A tryptophan on a loop, flanked by lysines and acidic residues, is the landmark of this site on the DUF4174 domain-containing protein from Anditalea andensis.

Target sequence: MNIWVNNILFLILFMQDSQSTLEDLKWKYRVVLYFQDNAVDHLVMTDSITKQIDERKIAYYAIGDSVSSNHNLMFSPAYIQHLKTKYKMGYKGTMYVLLGLDGGVKLKKEEPLDWTLIFNSIDSMPMRKSEMSKSSGSY

Starting design, a 72-residue minibinder: MSPVERVERALRRLLRAASRFKNPDEARRPIAEIYERYQPEGFSREENRRVNRLADRILAAVGSNPAAAAAQ

A model of the two together, with the target as the first chain:
């Protein structure tokens, strides 16, 4: 087997391993899926918002005509369609969902993305956890 | 021992102690702490599935506890 064939086989194996899903984010990141109905609706990302996202280990995916993310793990077009089917379910407006560390839906809103609401929702989980202090909480 | 095997061992220990939890919410924090402590970024998809299955088993076992079932 020559070096070119070996390189092609390596790339094929790497590409198959990179068929990423939400499973790869479970227990590592909270996930925000933002389904944009209008391609001109860009997320405004201030330094404060970015820091608060990082502090809470949020991976976000803004899904419109194209997909943008703060995380290097990118989904295939087919998987993006699967996410729309599963979470958007035919709703035709702008909406978002927050997935907890366990992959469960913690928040679903049929409105433009509201980072303050997301941060408060996550912090409510730590607030409950803080009340119990040494037990599982909103993870 | 490999990083993934360390996570698996920690999760199996937690699974054996699952009866200590009243409900799945109580188990979520120790699971997340294991992932944060032992699991570096860059696990393959197969390695992620291996450890996530154990985490799912912990939550399922806790949800089946008599105290959790009675509370639901």
């Amino acid at each position: 087997m020559n070096i070119w064939v070996n390189n092609i086989l390596f790339l094929i194996l790497f590409m198959q391993d990179s068929q990423s899903t939400l499973e790869d984010l479970k227990w590592k990141y909270r996930v925000v899926l933002y389904f944009q109905d209008n391609a001109v609706d860009h997320l405004v990302m201030t330094d404060s918002i970015t820091k608060q996202i990082d502090e809470r280990k949020i991976a976000y995916y803004a899904i419109g005509d194209s997909v943008s993310s703060n995380h290097n793990l990118m989904f295939s077009p087919a998987y993006i369609q699967h996410l729309k089917t599963k979470y958007k379910m035919g709703y035709k407006g702008t909406m978002y969902v927050l997935l907890g560390l366990d992959g469960g839906v913690k928040l679903k809103k049929e409105e433009p993305l509201d980072w303050t609401l997301i941060f408060n929702s996550i912090d409510s989980m730590p607030m409950r956890k803080s009340e119990m202090s040494k037990s599982s909480g909103s993870y | 021992m490999s990083p993934v095997e360390r996570v698996e061992r920690a999760l199996r220990r937690l699974l054996r102690a699952a009866s200590r939890f009243k409900n799945p919410d109580e188990a979520r924090r120790p699971i997340a702490e294991i992932y944060e402590r032992y699991q570096p970024e860059g696990f393959s998809r197969e390695e992620n599935r291996r450890v996530n299955r154990l985490a799912d088993r912990i939550l399922a076992a806790v949800g089946s506890n008599p105290a959790a079932a009675a509370a639901q």

That tryptophan is the target's Trp27, and the binder initially meets it with Arg28, Ile31, Ala32 and Tyr35 from helix 2 and Ala55 and Leu59 from helix 3. Helix 3 also makes polar contacts with target Gln19, Glu23, Asp24, Lys26 and Lys28. Each round mutates the incumbent, meaning the best binder design so far. All structures and outcomes here are computed, and none has been confirmed by experiment.

## Round 1

With methionine in place of Glu26 and valine in place of Ala27, interaction with the target is predicted to be strongly disfavored. Neither helix 2 position has a lasting target contact beforehand, so the contacts do not explain why the variant cannot be placed reliably.

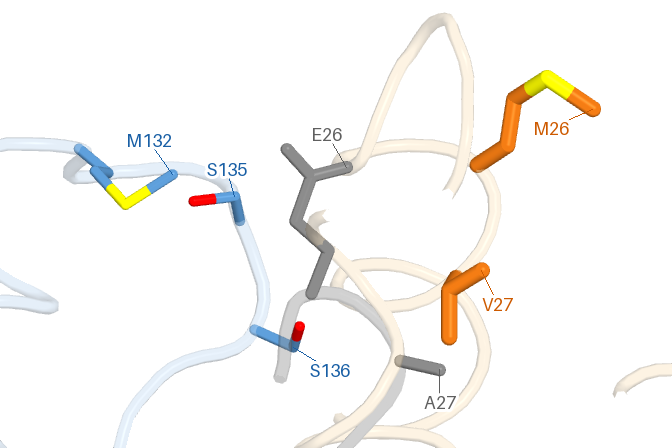
Methionine in place of Glu26 and valine in place of Ala27, overlaid on the earlier pose, with old side chains gray, new ones orange and target Met132, Ser135 and Ser136 blue. Each close-up shows one of several predicted models, with close polar atoms joined by dashes; the description keeps to bonds found in a majority of the models.

## Round 2

Glutamine in place of Glu26 and methionine in place of Glu41 add up to a roughly neutral change in predicted binding. Position 26 stays out of the interface. In the binder's loop, Met41 gives up the contact Glu41 makes with target Tyr29, which therefore seems dispensable. The starting design remains the incumbent.

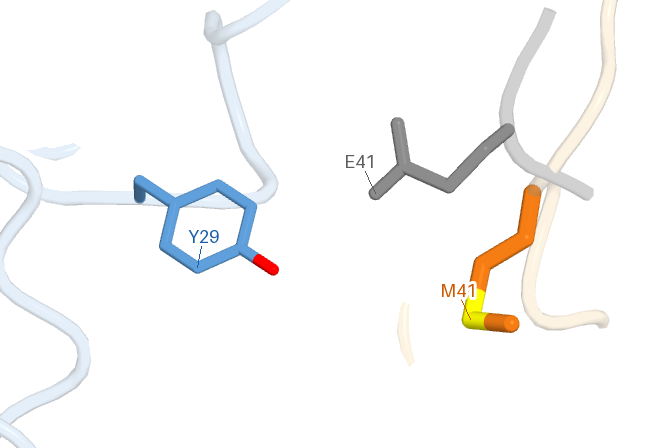
Methionine in place of Glu41, with target Tyr29.

## Round 3

For alanine in place of Arg29 and phenylalanine in place of Tyr35, the call is that modelled binding is up. Ala29 grazes target Met127, where the arginine has no regular partner, and the ring at 35 still rests on target Trp27. Dropping a long, charged side chain may ease the approach of helix 2, but neither mutation is tested alone. Both carry forward.

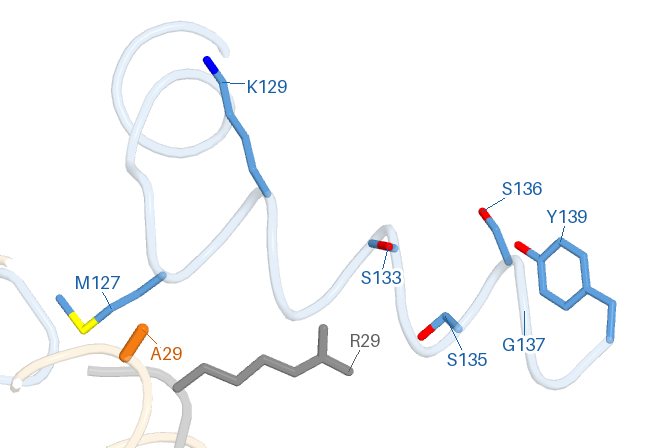
Alanine in place of Arg29, with target Met127, Lys129 and Ser133.

## Round 4

The expectation is that tryptophan in place of Arg28, methionine in place of Ile31 and glutamate in place of Arg45 weaken binding greatly. No dependable complex emerges. The arginines' salt bridges to target Asp102 and Asp24 become impossible, and Glu45 would bring negative charge to an acidic patch. Packing around target Trp27 may suffer too.

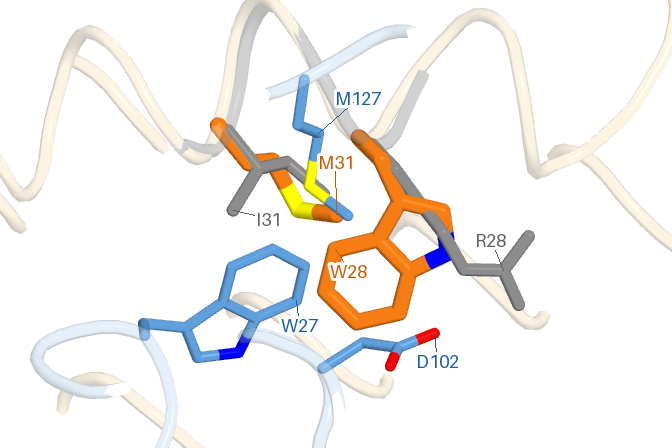
Tryptophan in place of Arg28 and methionine in place of Ile31, overlaid on the earlier pose, with target Trp27, Asp102 and Met127.

## Round 5

As a variant of the incumbent, the design with tyrosine in place of Phe35 and serine in place of Pro40 is predicted to be a much weaker binder. Beforehand, Phe35 lies against target Trp27 and the loop's Pro40 against target Lys28; afterward, the binder's position is uncertain. Losing proline may loosen the loop in this particular sequence, though the two effects are not separated.

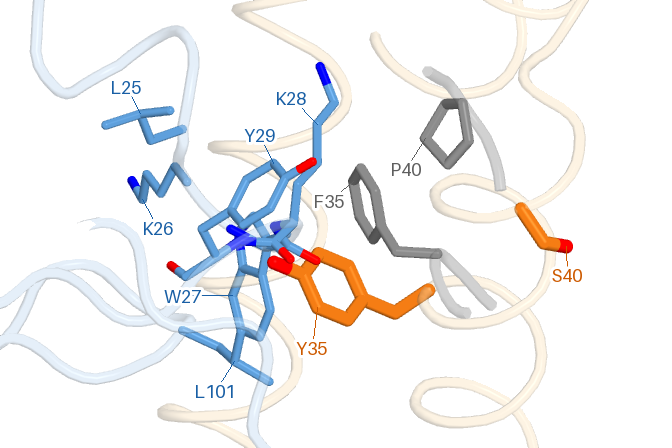
Serine in place of Pro40 and tyrosine in place of Phe35, overlaid on the earlier pose, with target Trp27, Lys28 and Tyr29.

## Round 6

Tyrosine in place of Phe35 with proline in place of Arg45 has a favorable computed effect on binding. Tyr35 keeps the contact with target Trp27. Position 45 trades hydrogen bonds to the target backbone and a salt bridge with target Asp24 for packing against target Asp17 and Ser18. Binder Asn48 now leans on that Asp24, while binder Glu46 comes near the like-charged Asp17.

Proline often suits the start of a helix and may let helix 3 sit closer. Both mutations are kept, so the incumbent differs from the start by Ala29 and Pro45.

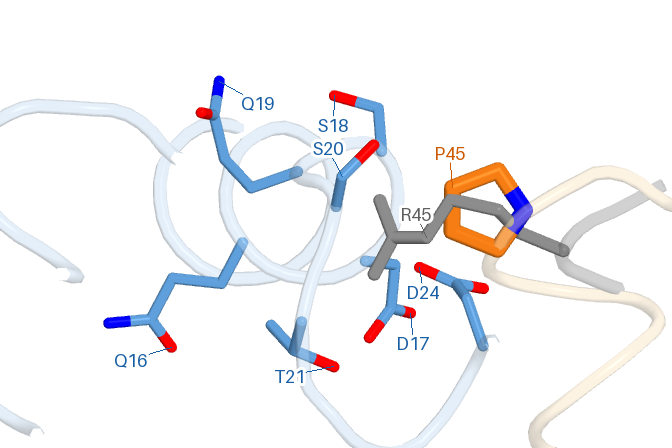
Proline in place of Arg45, with target Asp17, Ser18, Gln19 and Asp24.

## Round 7

With leucine in place of Ala32, serine in place of Pro40 and glycine in place of Glu41, the modelled interaction is heavily disfavored. In the incumbent, Ala32 skims target Trp27, Leu101 and Met127, and the two loop residues hydrogen-bond to target Lys28 and Tyr29. The variant finds no settled position, perhaps because adjacent serine and glycine make the loop too flexible.

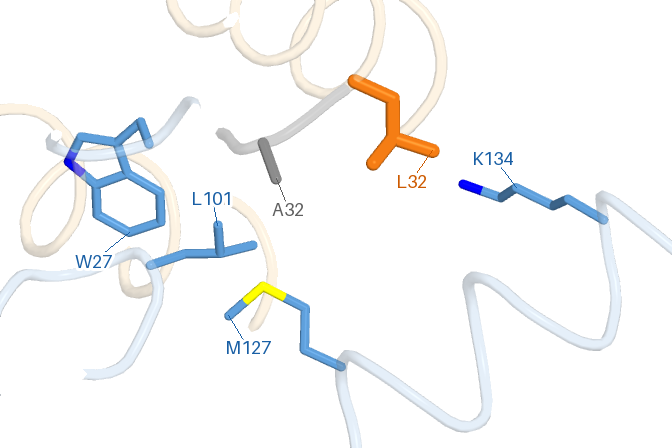
Leucine in place of Ala32, overlaid on the earlier pose, with target Trp27, Leu101 and Met127.

## Round 8

Phenylalanine in place of both Tyr35 and Leu59 amounts to a large predicted setback. Both positions touch target Trp27 before and after, so the contacts offer no explanation. A rigid ring at 59 may fit the tryptophan less well than leucine does.

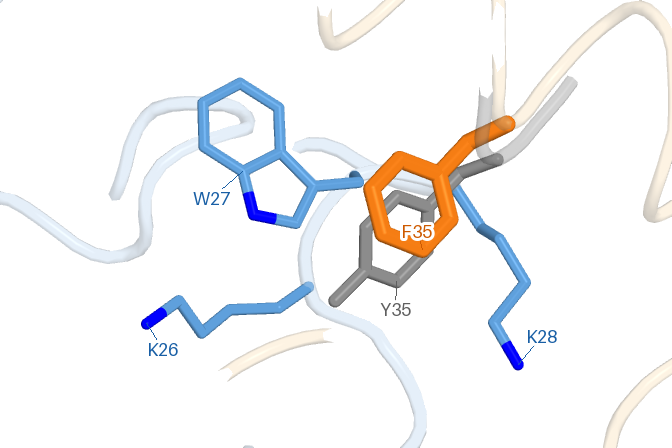
Phenylalanine in place of Tyr35, with target Lys26, Trp27 and Lys28.

## Round 9

The call for tryptophan in place of Ala32 and arginine in place of Pro45 is that computed binding is sharply down. Trp32 reaches target Trp27, Lys57, Leu101 and Met127, and Arg45 regains its salt bridge to target Asp24, but binder Asn48 stops packing against that aspartate. Despite their added contacts, the bulky side chains may prop the surfaces apart.

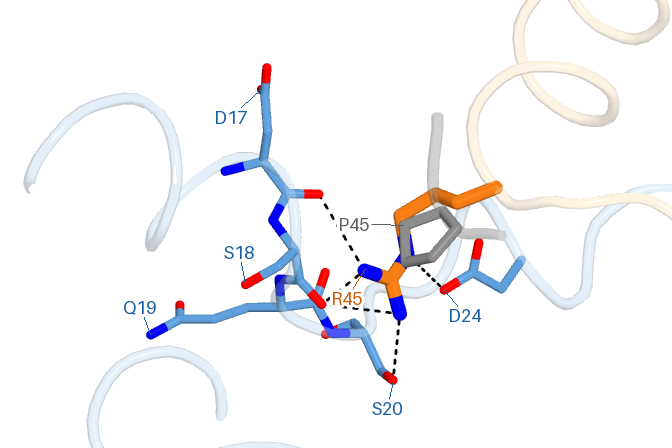
Arginine in place of Pro45, with target Gln19, Ser20 and Asp24.

## Round 10

Glutamate in place of Pro40, asparagine in place of Arg49 and tryptophan in place of Asn52 are expected to weaken binding severely. The variant has no convincing bound arrangement. On helix 3 it forfeits Arg49's salt bridge to target Asp17 and the amide that hydrogen-bonds to target Glu23. These are plausible causes, as is the altered loop beside target Lys28.

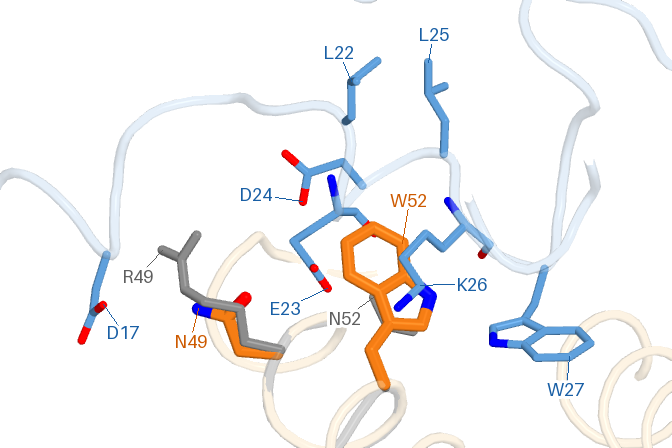
Tryptophan in place of Asn52 and asparagine in place of Arg49, overlaid on the earlier pose, with target Asp17 and Glu23.

## Round 11

Given histidine in place of Pro40 and tyrosine in place of Glu41, the design is modelled as a far weaker binder. The original loop holds target Lys28 and Tyr29, whereas the variant cannot be positioned with confidence. Two adjacent aromatic rings may be more than this loop can accommodate.

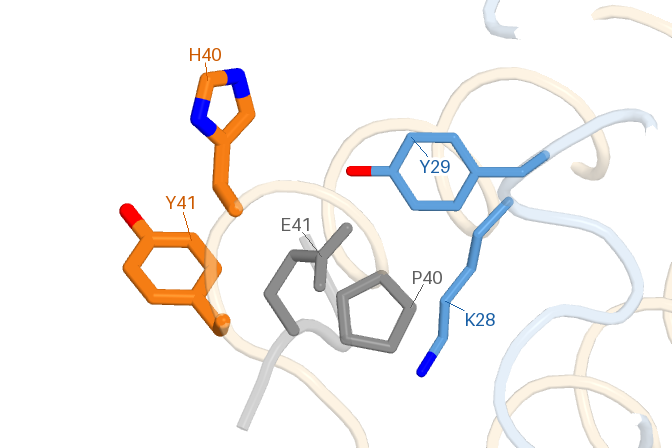
Histidine in place of Pro40 and tyrosine in place of Glu41, overlaid on the earlier pose, with target Lys28 and Tyr29.

## Round 12

Phenylalanine in place of Tyr35, with lysine in place of both Pro45 and Asn48, has a very unfavorable predicted effect. Phe35 stays on target Trp27 and Lys45 pairs with target Asp24, but Lys48 lacks the asparagine's hydrogen bonds to target Asp24 and Lys28. An amide can both donate and accept, which probably suits this mixed-charge pair better.

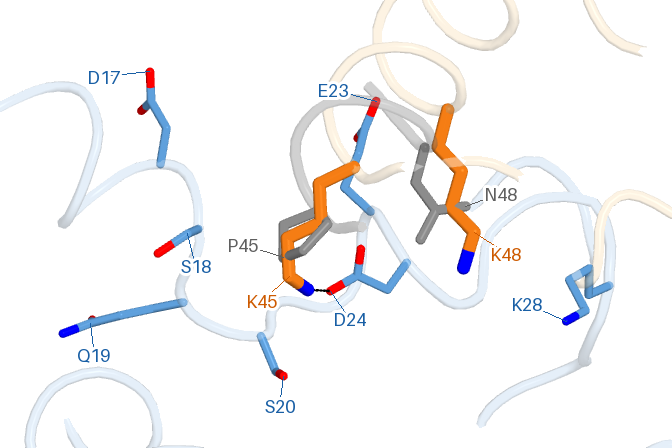
Lysine in place of both Pro45 and Asn48, with target Ser18, Asp24 and Lys28.

## Round 13

With alanine in place of Arg28 and threonine in place of Pro40, interaction is computed to be strongly disfavored. Arg28 lies along target Trp27 and Met127 and forms a salt bridge with target Asp102. Alanine is too short for either job, which may explain why no reliable complex appears, although the loop change near target Lys28 could contribute.

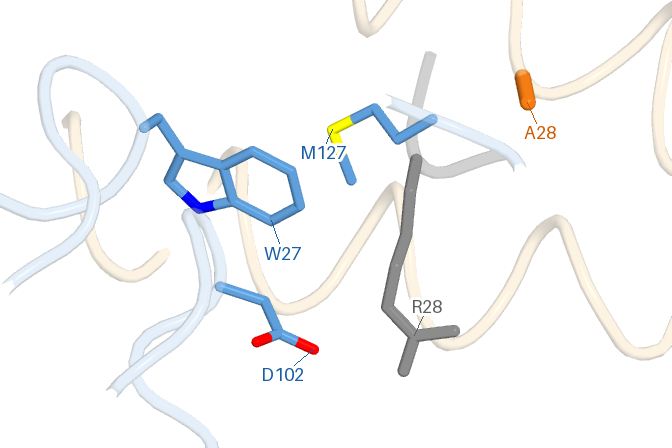
Alanine in place of Arg28, overlaid on the earlier pose, with target Trp27, Asp102 and Met127.

## Round 14

In sum, methionine in place of Ile31, leucine in place of Arg49 and glycine in place of Leu59 are a major setback for predicted binding. Two partners of target Trp27 change, the charge paired with target Asp17 disappears, and the binding mode is left unresolved. Glycine may also destabilize helix 3.

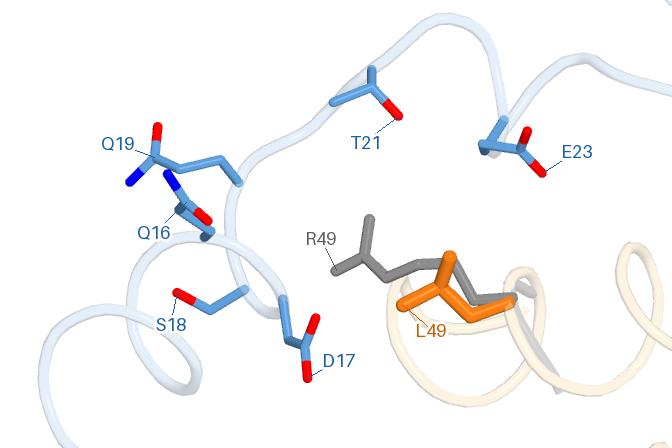
Leucine in place of Arg49, overlaid on the earlier pose, with target Asp17 and Glu23.

## Round 15

For glycine in place of Asn52 and leucine in place of Asp56, modelled binding is far down. The original side chains hydrogen-bond to target Glu23 and form a salt bridge with target Lys26, respectively. Neither replacement can do so, and the variant's uncertain placement suggests that these polar links help locate helix 3.

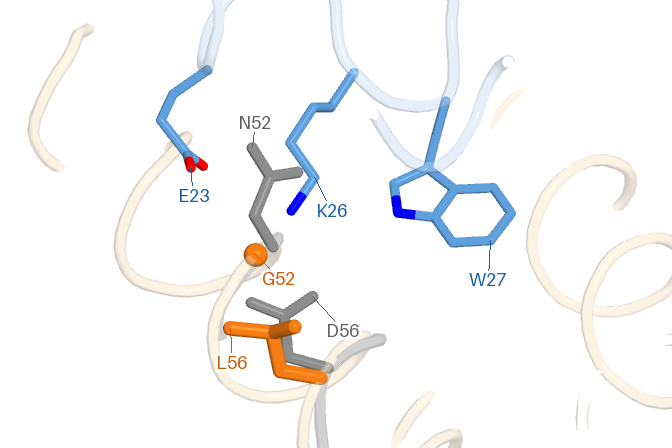
Glycine in place of Asn52 and leucine in place of Asp56, overlaid on the earlier pose, with target Glu23 and Lys26.

## Round 16

The forecast is that histidine in place of Tyr35 and glutamine in place of Glu46 weaken binding greatly. No trustworthy pose results. Removing a negative charge near target Asp17 looks harmless, so suspicion falls, without proof, on histidine as a smaller, more polar partner for target Trp27.

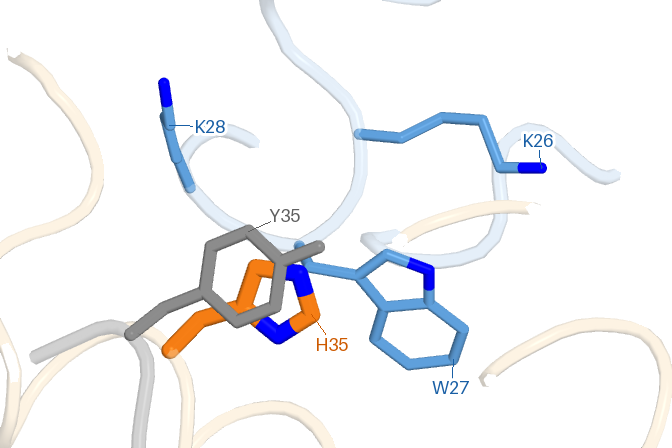
Histidine in place of Tyr35, with target Lys26, Trp27 and Lys28.

## Round 17

The variant with isoleucine in place of Arg28, leucine in place of Ile31 and aspartate in place of Glu33 is predicted to bind much more weakly than the incumbent. Ile28 and Leu31 still meet target Trp27, but the salt bridges from position 28 to target Asp102 and from 33 to target Lys134 are gone. Helix 3 also loses packing against target Ser18 and Asp24. Hydrophobic contact apparently does not cover these losses.

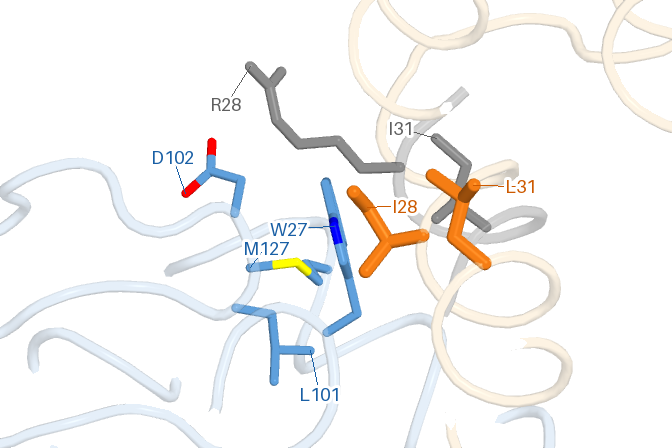
Isoleucine in place of Arg28 and leucine in place of Ile31, with target Trp27, Leu101, Asp102 and Met127.

## Round 18

Leucine in place of Ala32, serine in place of Pro40 and arginine in place of Glu46 register a favorable effect on computed binding. Leu32 sits against target Trp27, Leu101 and Met127, which alanine only skims, and reaches target Glu131. Arg46 turns a like-charge encounter with target Asp17 into a salt bridge. Ser40 keeps the backbone hydrogen bond with target Lys28, and binder Pro45 gains contact with target Asp24.

All three mutations are adopted. Leu32 and Ser40 also appear in round 7, so the different outcome traces to retaining Glu41, adding Arg46, or both.

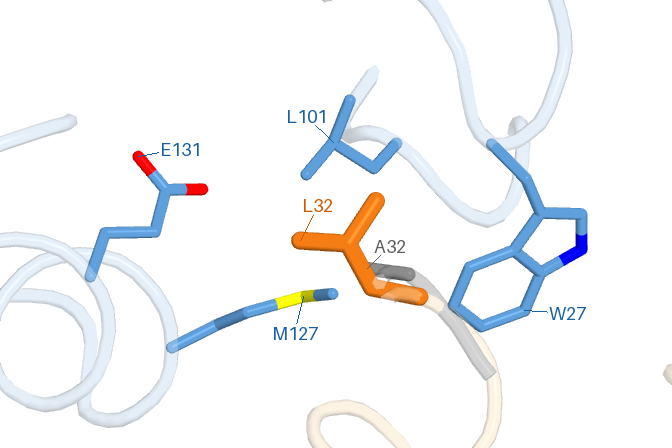
Leucine in place of Ala32, with target Trp27, Leu101, Met127 and Glu131.

## Round 19

With valine in place of Ile31 and isoleucine in place of Asn48, the predicted interaction is strongly disfavored. Val31 still touches target Trp27 and Ile48 still touches target Asp24, but the amide's hydrogen bonds to target Asp24 and Lys28 vanish. Binder Glu36, Ser40 and Pro45 also lose their links to target Lys57, Lys28 and Asp24, respectively, suggesting a wider shift of the interface.

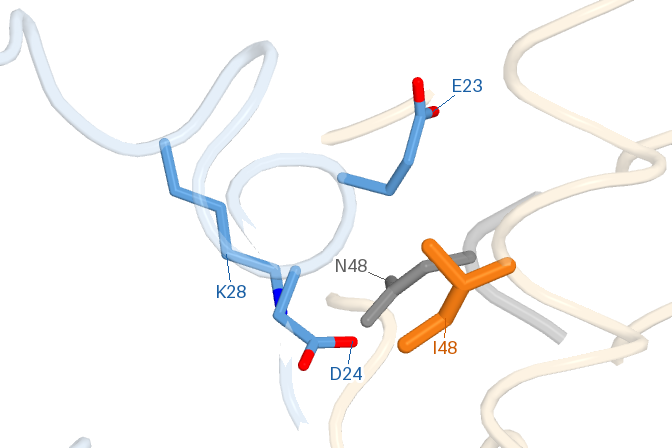
Isoleucine in place of Asn48, with target Glu23, Asp24 and Lys28.

## The resulting design

The best design overall comes from round 18 and is predicted to bind far better than the start. It carries Ala29, Leu32, Ser40, Pro45 and Arg46.

Final sequence: MSPVERVERALRRLLRAASRFKNPDEARAPILEIYERYQSEGFSPRENRRVNRLADRILAAVGSNPAAAAAQ

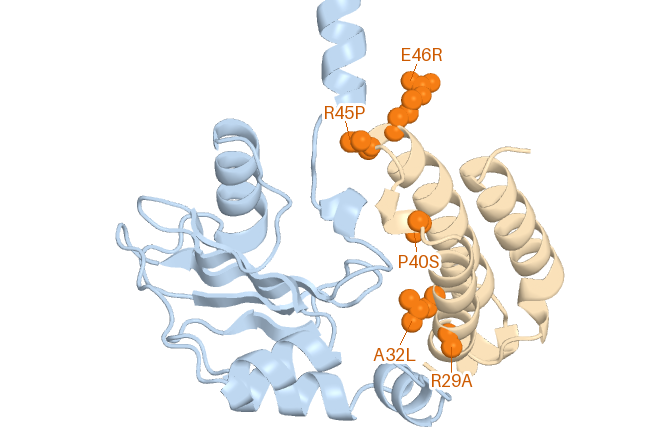
The whole final complex, with the target pale blue, the binder pale orange and side chains that differ from the start as orange spheres.

## What the target wants

The predictions favor a hydrophobic cradle for target Trp27, built from binder Ile31, Leu32, Tyr35, Ala55 and Leu59. Binder Arg28 completes it with its aliphatic stem while pairing with target Asp102. Leucine appears to be a good size for position 32, and position 35 accepts tyrosine or, in some sequences, phenylalanine.

Along helix 3, they favor a compact proline at 45 followed by matched polar groups: Arg46 for target Asp17, Asn48 for target Asp24 and Lys28, Asn52 for target Glu23, and Asp56 for target Lys26.

Because the mutations come in groups, the warnings are inferences. The predictions argue against replacing binder Arg28, Ile31, Asn48, Asn52 or Leu59, and against tryptophan at 32, histidine at 35, a return to long basic side chains at 45, and glycine or paired aromatic rings in the loop at 40 and 41.